Mutating a minibinder against a short-chain dehydrogenase

The target is a short-chain dehydrogenase from Pseudomonadota: MEERHLAGPGTAERGRVITIGNNTAERVSRGSSIYTMSKAAVATMVKGIALDLAPRGITVNNIEPGPTETDLTASMVSDLAAMVPIRRVGHGEEIAELALYLAGPRSGYMTGLSLTIDGEFAL

The starting binder has 92 residues: MSKAELYMKAIKKFFKAAEEGDEEAYEKAQEEVEKRREEYMEELIEEAEEEGKEEYKEELEEMRKLYKYIEEKFKKNNVNKKDVLVVFLPNN

Predicted starting complex, target first:
């Protein structure tokens, strides 16, 4: 017999909040908009909210992707790859797999983190 | 009130509901966050197009695709939508 447990209502430890920054690294971005936040401000906010929500069993984690392509045939990919120390852009699947792990049941001890996944682009 | 302001207000309501344990307010705020995110992204893409900022427009479209990819990945892996909120927070 195969048992499938979906996360359901009514238990104390369940929720997952995942924030995702833009694909532009701090090194190359030029911020001037009132509706964007610095990388440091986002990281600080995530830690504060994670602390507030931890008693509810809700984790809060932030993903900071570097240059990412969901389709490798998109234009300008080679220019970005040259700027990334790993010498490639990331794939959407790499970001999505990290998000999936954070959304799942086995990540419940991780909270308040800002997780950079960018091939060392933002040094 | 701009789309960005409406989006940030929805996010704040969500965090408040989650902290207080008000499940009904939490679910309503989550739905509003998702709606306002899409409206905000549409506004940003339209502004980039009107201003001729093709690289910025392309970056925004890639982020929107990444969001859709993540949502599809969650569905395929039986992630309960009510247990997870994904929040787009553009940073500079």
């Amino acid at each position: 017999m195969e048992e499938r447990h979906l996360a359901g209502p009514g238990t104390a430890e369940r929720g997952r909040v995942i924030t995702i920054g833009n694909n532009t690294a701090e090194r190359v971005s030029r911020g001037s908009s009132i509706y964007t936040m610095s990388k440091a401000a986002v990281a600080t906010m995530v830690k504060g909210i994670a602390l507030d929500l931890a008693p509810r069993g809700i984790t809060v984690n932030n993903i900071e992707p570097g240059p990412t392509e969901t389709d490798l045939t998109a234009s300008m990919v080679s220019d970005l790859a040259a700027m990334v120390p790993i010498r490639r852009v990331g794939h959407g699947e790499e970001i999505a797999e990290l998000a999936l792990y954070l959304a799942g049941p086995r990540s419940g001890y991780m909270t308040g983190l800002s997780l950079t996944i960018d091939g060392e682009f933002a040094l | 009130m701009s789309k960005a302001e409406l989006y940030m207000k929805a996010i704040k309501k969500f965090f408040k509901a989650a902290e207080e344990g008000d499940e009904e307010a939490y679910e309503k705020a989550q739905e509003e966050v998702e709606k306002r995110r899409e409206e905000y992204m549409e506004e940003l893409i339209e502004e980039a197009e009107e201003e001729g900022k093709e690289e910025y427009k392309e970056e925004l479209e890639e982020m929107r695709k990444l969001y859709k990819y993540i949502e599809e990945k969650f569905k395929k892996n039986n992630v309960n939508k009510k247990d997870v909120l994904v929040v787009f927070l553009p940073n500079n």

The binder's only strand pairs, backbone to backbone, with the target strand from Arg16 to Ile20. Its third helix lies over the target helix around Ala96 and Leu100, its first helix meets target Val17, Ile49 and Leu53, and its tail reaches target Met37. All structures here are models, and every effect on binding is a prediction drawn from them. Each trial mutates the best design so far, called the parent sequence.

Relative to the parent sequence, Y69L with V79I is predicted to favor complex formation. In the binder's third helix, Leu69 covers target Gly92, Glu93 and Ala96, as tyrosine did. In the next loop, Ile79 rests against target Leu100 and Ala103, which valine only grazed. The extra carbon may improve nonpolar packing, though neither mutation is tested alone. Both join the parent sequence.

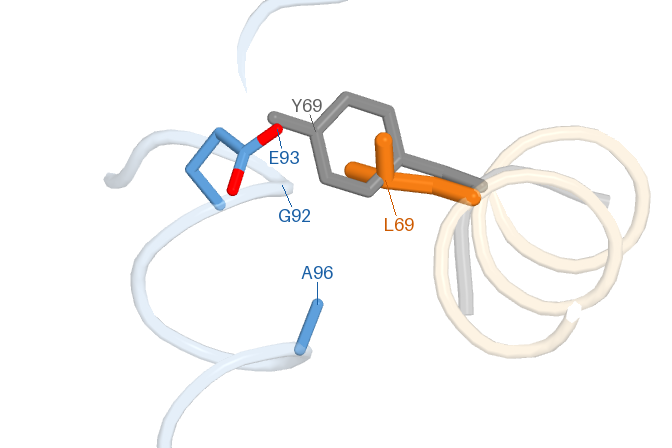
Y69L beside target Gly92, Glu93 and Ala96, with the old side chain gray, the new one orange and target residues blue. Each close-up shows one of several predicted models, with close polar atoms joined by dashes; the text goes by what most predictions agree on, which may be fewer bonds.

With P90Y and N92Q, the predicted affinity stays about where it was. Both tail positions lose their backbone hydrogen bonds to target Met37, while binder Phe88 gains a contact with target Ile20. The tail's bonds may be dispensable, or their loss offset. The parent sequence is retained.

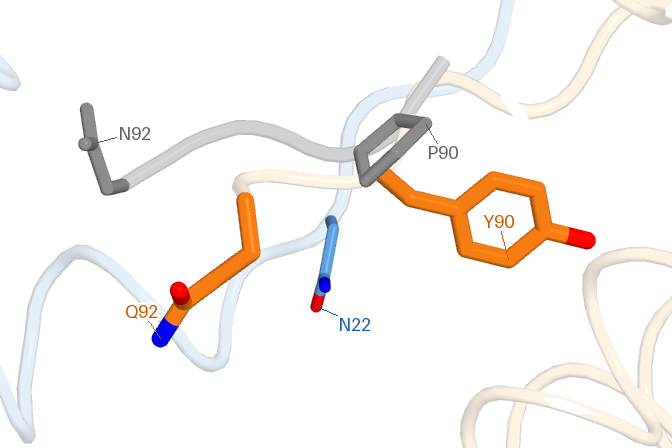
P90Y and N92Q near target Asn22, with the old binder laid onto the new pose.

Introduced into the parent sequence, L66M and Y67D produce a computed loss in binding and are discarded. In the third helix, Met66 keeps leucine's contacts with target Gly92 and Ile95, but Asp67 gives up tyrosine's packing against target Ile20. A charge near this nonpolar patch could be costly, as could the more flexible methionine.

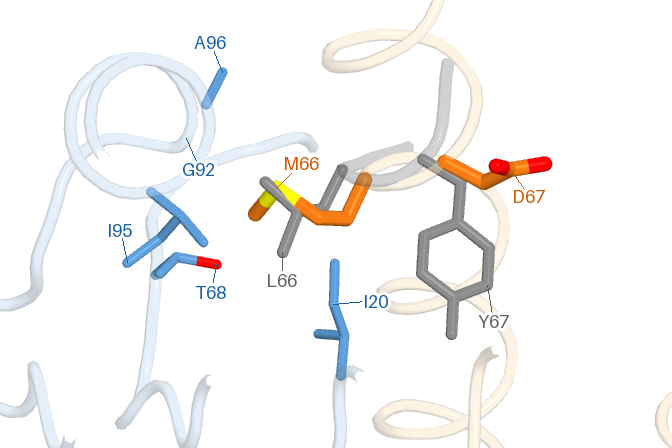
L66M and Y67D with target Ile20, Gly92 and Ile95.

Against the parent sequence, the G21E, E62D, Y67Q variant ties on predicted affinity and is set aside. Binder loop residue Glu21 forms a salt bridge with target Arg56, while the shorter Asp62 trades hydrogen bonds to target Asn23 and Thr68 for one to Thr70. Binder Gln67 also leaves target Ile20, so losing that contact may not by itself explain the previous trial.

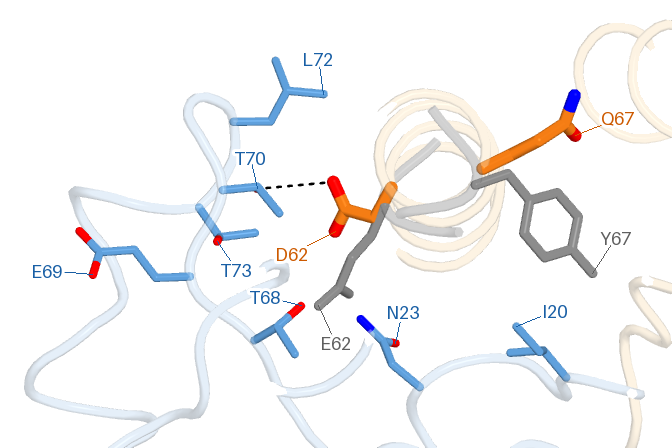
E62D and Y67Q with target Ile20, Asn23, Thr68 and Thr70.

The combination of E5M, K53E and E59D seems, in the model, to leave complex formation unaffected and is not kept. Binder Met5 loses a marginal contact with target Tyr35, and the reversed loop charge at 53 pairs with target Arg30. In the third helix, Asp59 still holds target Thr24 but no longer reaches Asn22 or Asn23.

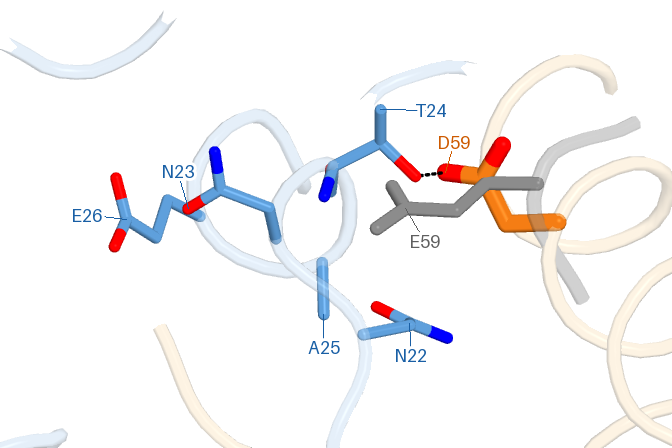
E59D beside target Asn22, Asn23 and Thr24.

With F74L, V86I and P90S, the predicted affinity rises. In the third helix, Leu74 only skims target Leu100 and Ala103, where phenylalanine packed firmly. Strand residue Ile86 meets target Ile20 as valine did, and tail residue Ser90 keeps the backbone bond to target Met37 but leaves Thr36. Binder Leu66 also shifts from target Gly92 to Ala96. These contacts offer no clear cause for the gain. All three mutations join the parent sequence.

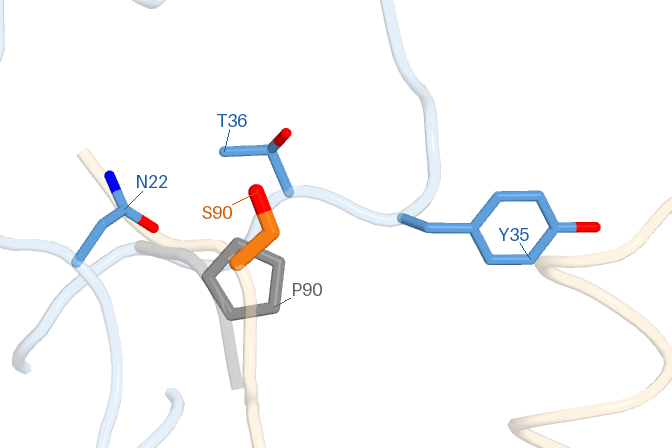
P90S near target Asn22, Tyr35 and Thr36.

Introduced together, E62Q and N91S produce no net change in computed binding and are dropped. Binder Gln62 lies against target Thr70 as glutamate did, suggesting that the charge is optional. Tail residue Ser91 loses a hydrogen bond to target Asn22 and only brushes its neighbors.

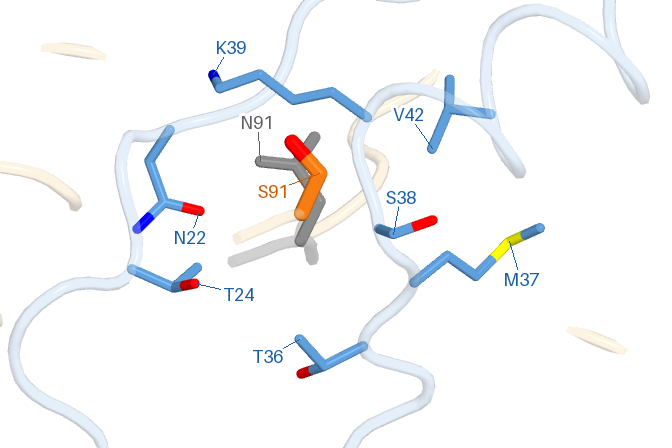
N91S among target Asn22, Thr24, Met37 and Lys39.

Against the parent sequence, the Y26R, E59S variant ties on modeled affinity, so neither mutation stays. Position 26, in the second helix, goes from faint contact to none that persists. Binder Ser59 replaces glutamate's network across target Asn22 to Thr24 with a hydrogen bond to Asn22, so this loop appears to accept a small polar partner.

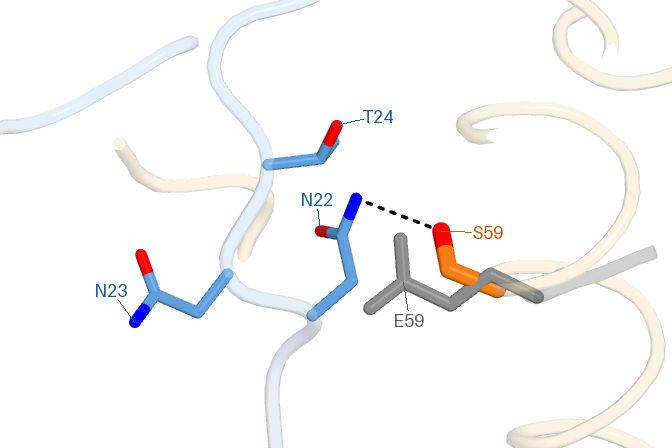
E59S beside target Asn22, Asn23 and Thr24.

Relative to the parent sequence, E47R with K53Y is expected to leave complex formation much the same. From the second helix, Arg47 newly reaches the target's Ser33 backbone and Ile34, while binder position 53 moves from target Arg27 to Val28. Binder Glu5 and Met8 leave target Tyr35, perhaps canceling any benefit. The pair is not carried forward.

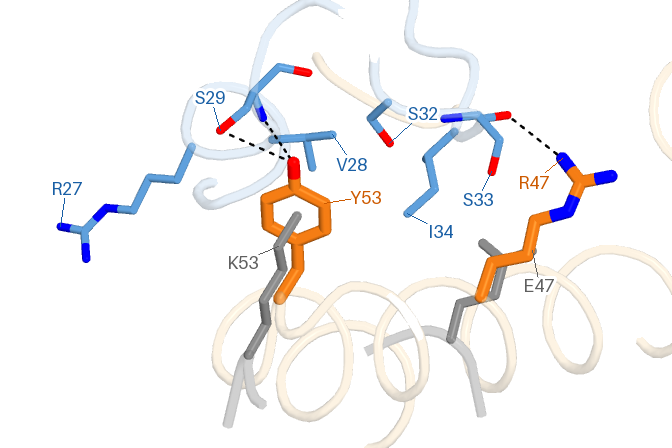
E47R and K53Y with target Arg27, Val28, Ser33 and Ile34.

With N80E and N92T, the computed affinity holds steady, as does the parent sequence. Binder loop position 80 has no lasting target contact in either form. Tail residue Thr92 preserves the contacts with target Thr36 and Met37 and adds a backbone bond to Lys39, to no apparent advantage.

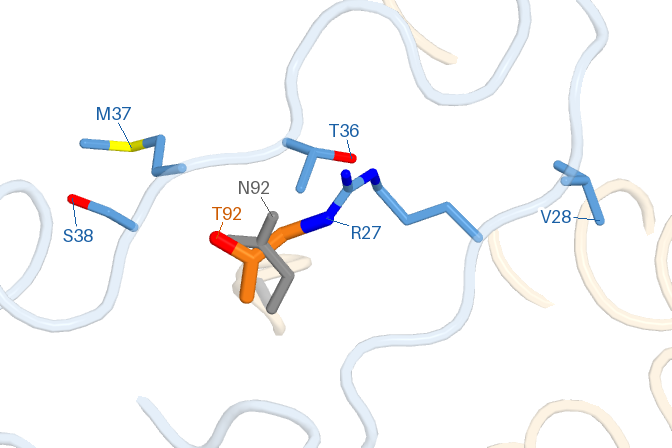
N92T near target Thr36, Met37 and Ser38.

Introduced into the parent sequence, E19R and G21A produce no net change in predicted binding and are left out. In the first helix, Arg19 turns a like-charge encounter with target Asp52 into a salt bridge, while binder Ala21 remains barely in reach of target Arg56. Backbone bonds to Arg56 are lost, however, and exposed salt bridges often add little because water competes for them.

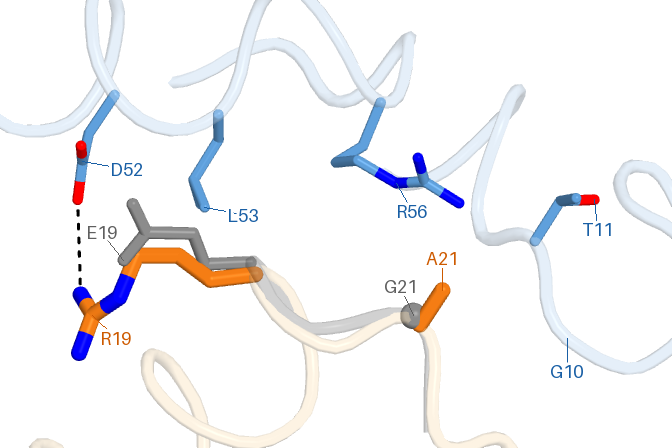
E19R and G21A with target Asp52, Leu53 and Arg56.

The E59S, E62Q, N91S variant ties with the parent sequence on predicted affinity and does not replace it. Binder Ser59 again bonds to target Asn22, and binder Gln62 loosens from target Thr70. This time the backbone of binder Ser91 bonds to target Asn22 and Thr24. These polar contacts seem readily exchanged.

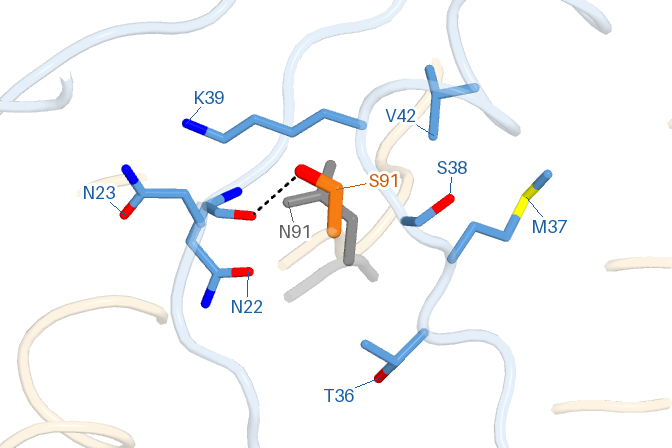
N91S among target Asn22, Asn23, Met37 and Lys39.

Relative to the parent sequence, E58I, L85Y and L89M together are predicted to disfavor complex formation strongly, and are discarded. Third-helix position 58 hardly meets the target before or after. On the strand, Tyr85 keeps its backbone pairing and adds packing against target Val17, while Met89 retains target Thr19, Val42 and Met45. Binder Glu19 and Glu20 lose backbone bonds to target Arg56, but that was tolerated with E19R and G21A. The contacts do not explain so large a loss, though larger strand side chains might strain the fit.

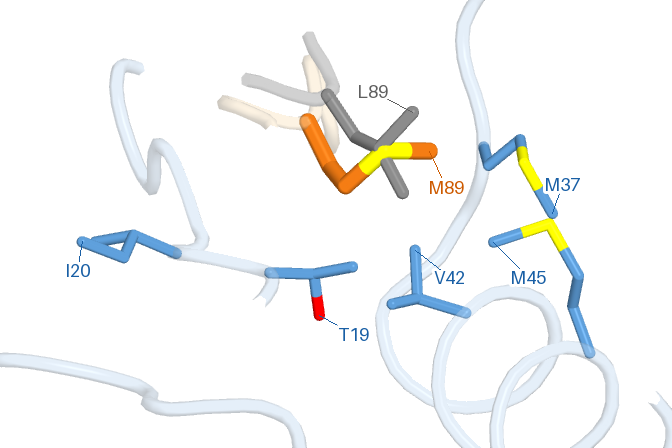
L89M against target Thr19, Val42 and Met45.

With A18G and K65N, the modeled affinity stays about level. In the first helix, Gly18 lacks the methyl group that rested on target Leu53, and in the third, Asn65 gives up a salt bridge to target Asp71. Neither contact looks essential, but the parent sequence stands.

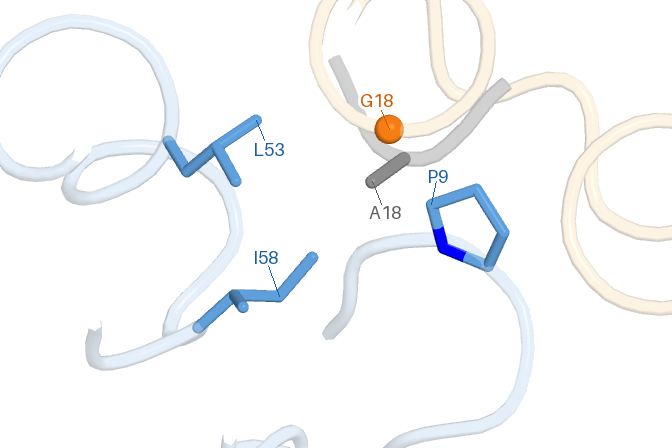
A18G near target Leu53 and Ile58.

Introduced together, F15L, E59Q and K82L produce no net change in expected binding and are not adopted. In the first helix, the smaller Leu15 keeps target Ile49 but lets go of Val17 and Leu53. Binder Gln59 holds only target Thr24, and loop position 82 stays clear of the target. The aromatic ring at 15 thus appears replaceable.

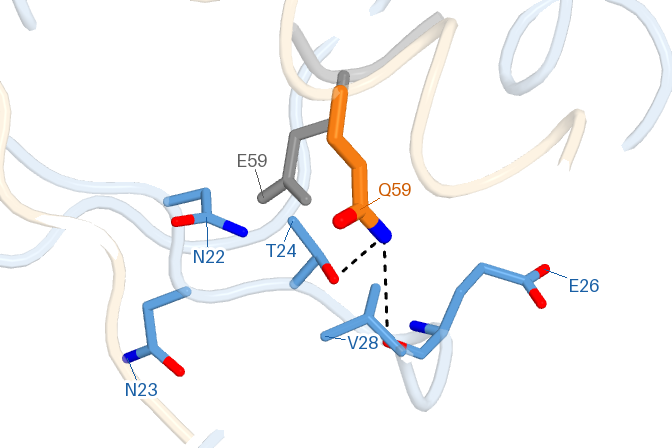
E59Q beside target Asn22, Asn23 and Thr24.

Against the parent sequence, the E19V, V84T, L89I variant ties on computed affinity and is set aside. Binder Val19 removes the like charge near target Asp52 and packs against Leu53. On the strand, Thr84 keeps target Ala103 and adds Arg16, while Ile89 keeps target Thr19 and Val42 but misses Met45. The strand seems to accept substitutions of similar size.

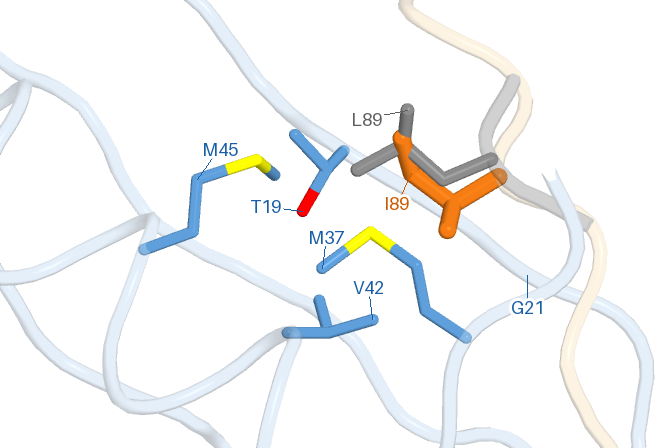
L89I with target Thr19, Val42 and Met45.

Relative to the parent sequence, L66Y with I70W is predicted to disfavor complex formation strongly, and is discarded. The variant yields no reliable bound arrangement, so its contacts cannot be read. In the parent sequence, binder Leu66 fits against target Ile20, Ile95 and Ala96, and binder Ile70 against target Ala96 and Ala99. Two large rings probably overfill this space, though either could be responsible.

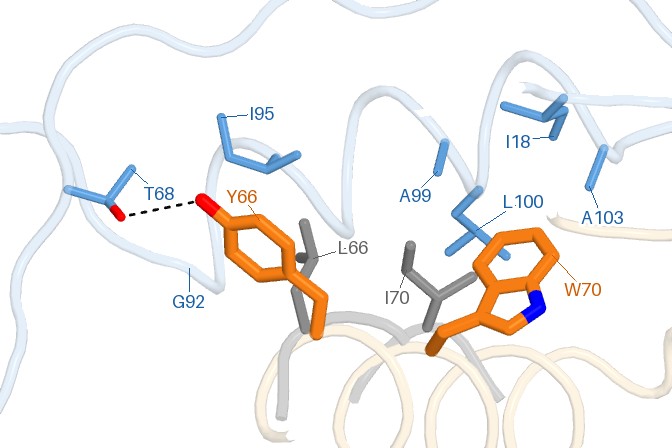
L66Y and I70W with target Ile18, Ile95, Ala99 and Leu100.

The best design overall carries Y69L, F74L, V79I, V86I and P90S, and is predicted to bind better than the start: MSKAELYMKAIKKFFKAAEEGDEEAYEKAQEEVEKRREEYMEELIEEAEEEGKEEYKEELEEMRKLYKLIEEKLKKNNINKKDVLIVFLSNN

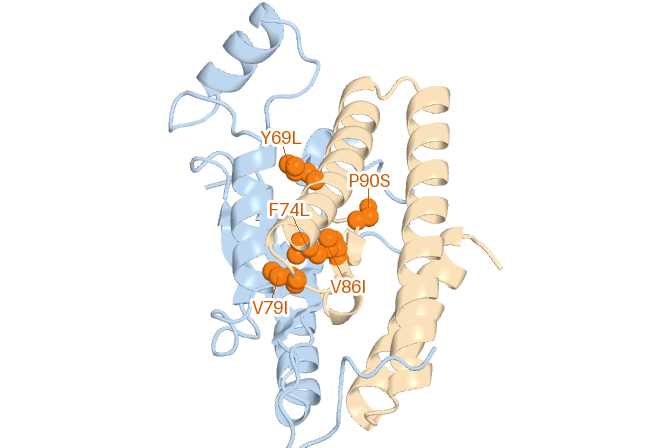
The final complex, with the target pale blue, the binder pale orange and side chains that differ from the start as orange spheres.

The predictions favor a binder whose strand, residues 83 to 87, pairs with target Arg16 to Ile20, with a compact helical face beside it. Medium aliphatic side chains suit binder positions 66, 69 and 70 around target Ala96, position 86 against target Ile20, and position 89 against target Thr19 and Val42. Leucine at 74 and isoleucine at 79 belong to the favored combinations, though their separate contributions are unknown. Binder Lys73, paired with target Glu93 and Glu97, and Phe14, against target Val17, also line the interface but remain untested.

The models are permissive at binder positions 59 and 62 and in the tail, where several polar residues serve, and new salt bridges at the edges bring no net gain. They argue against combining bulky aromatics at 66 and 70, methionine at 66 with aspartate at 67, or larger strand residues at 85 and 89 with isoleucine at 58.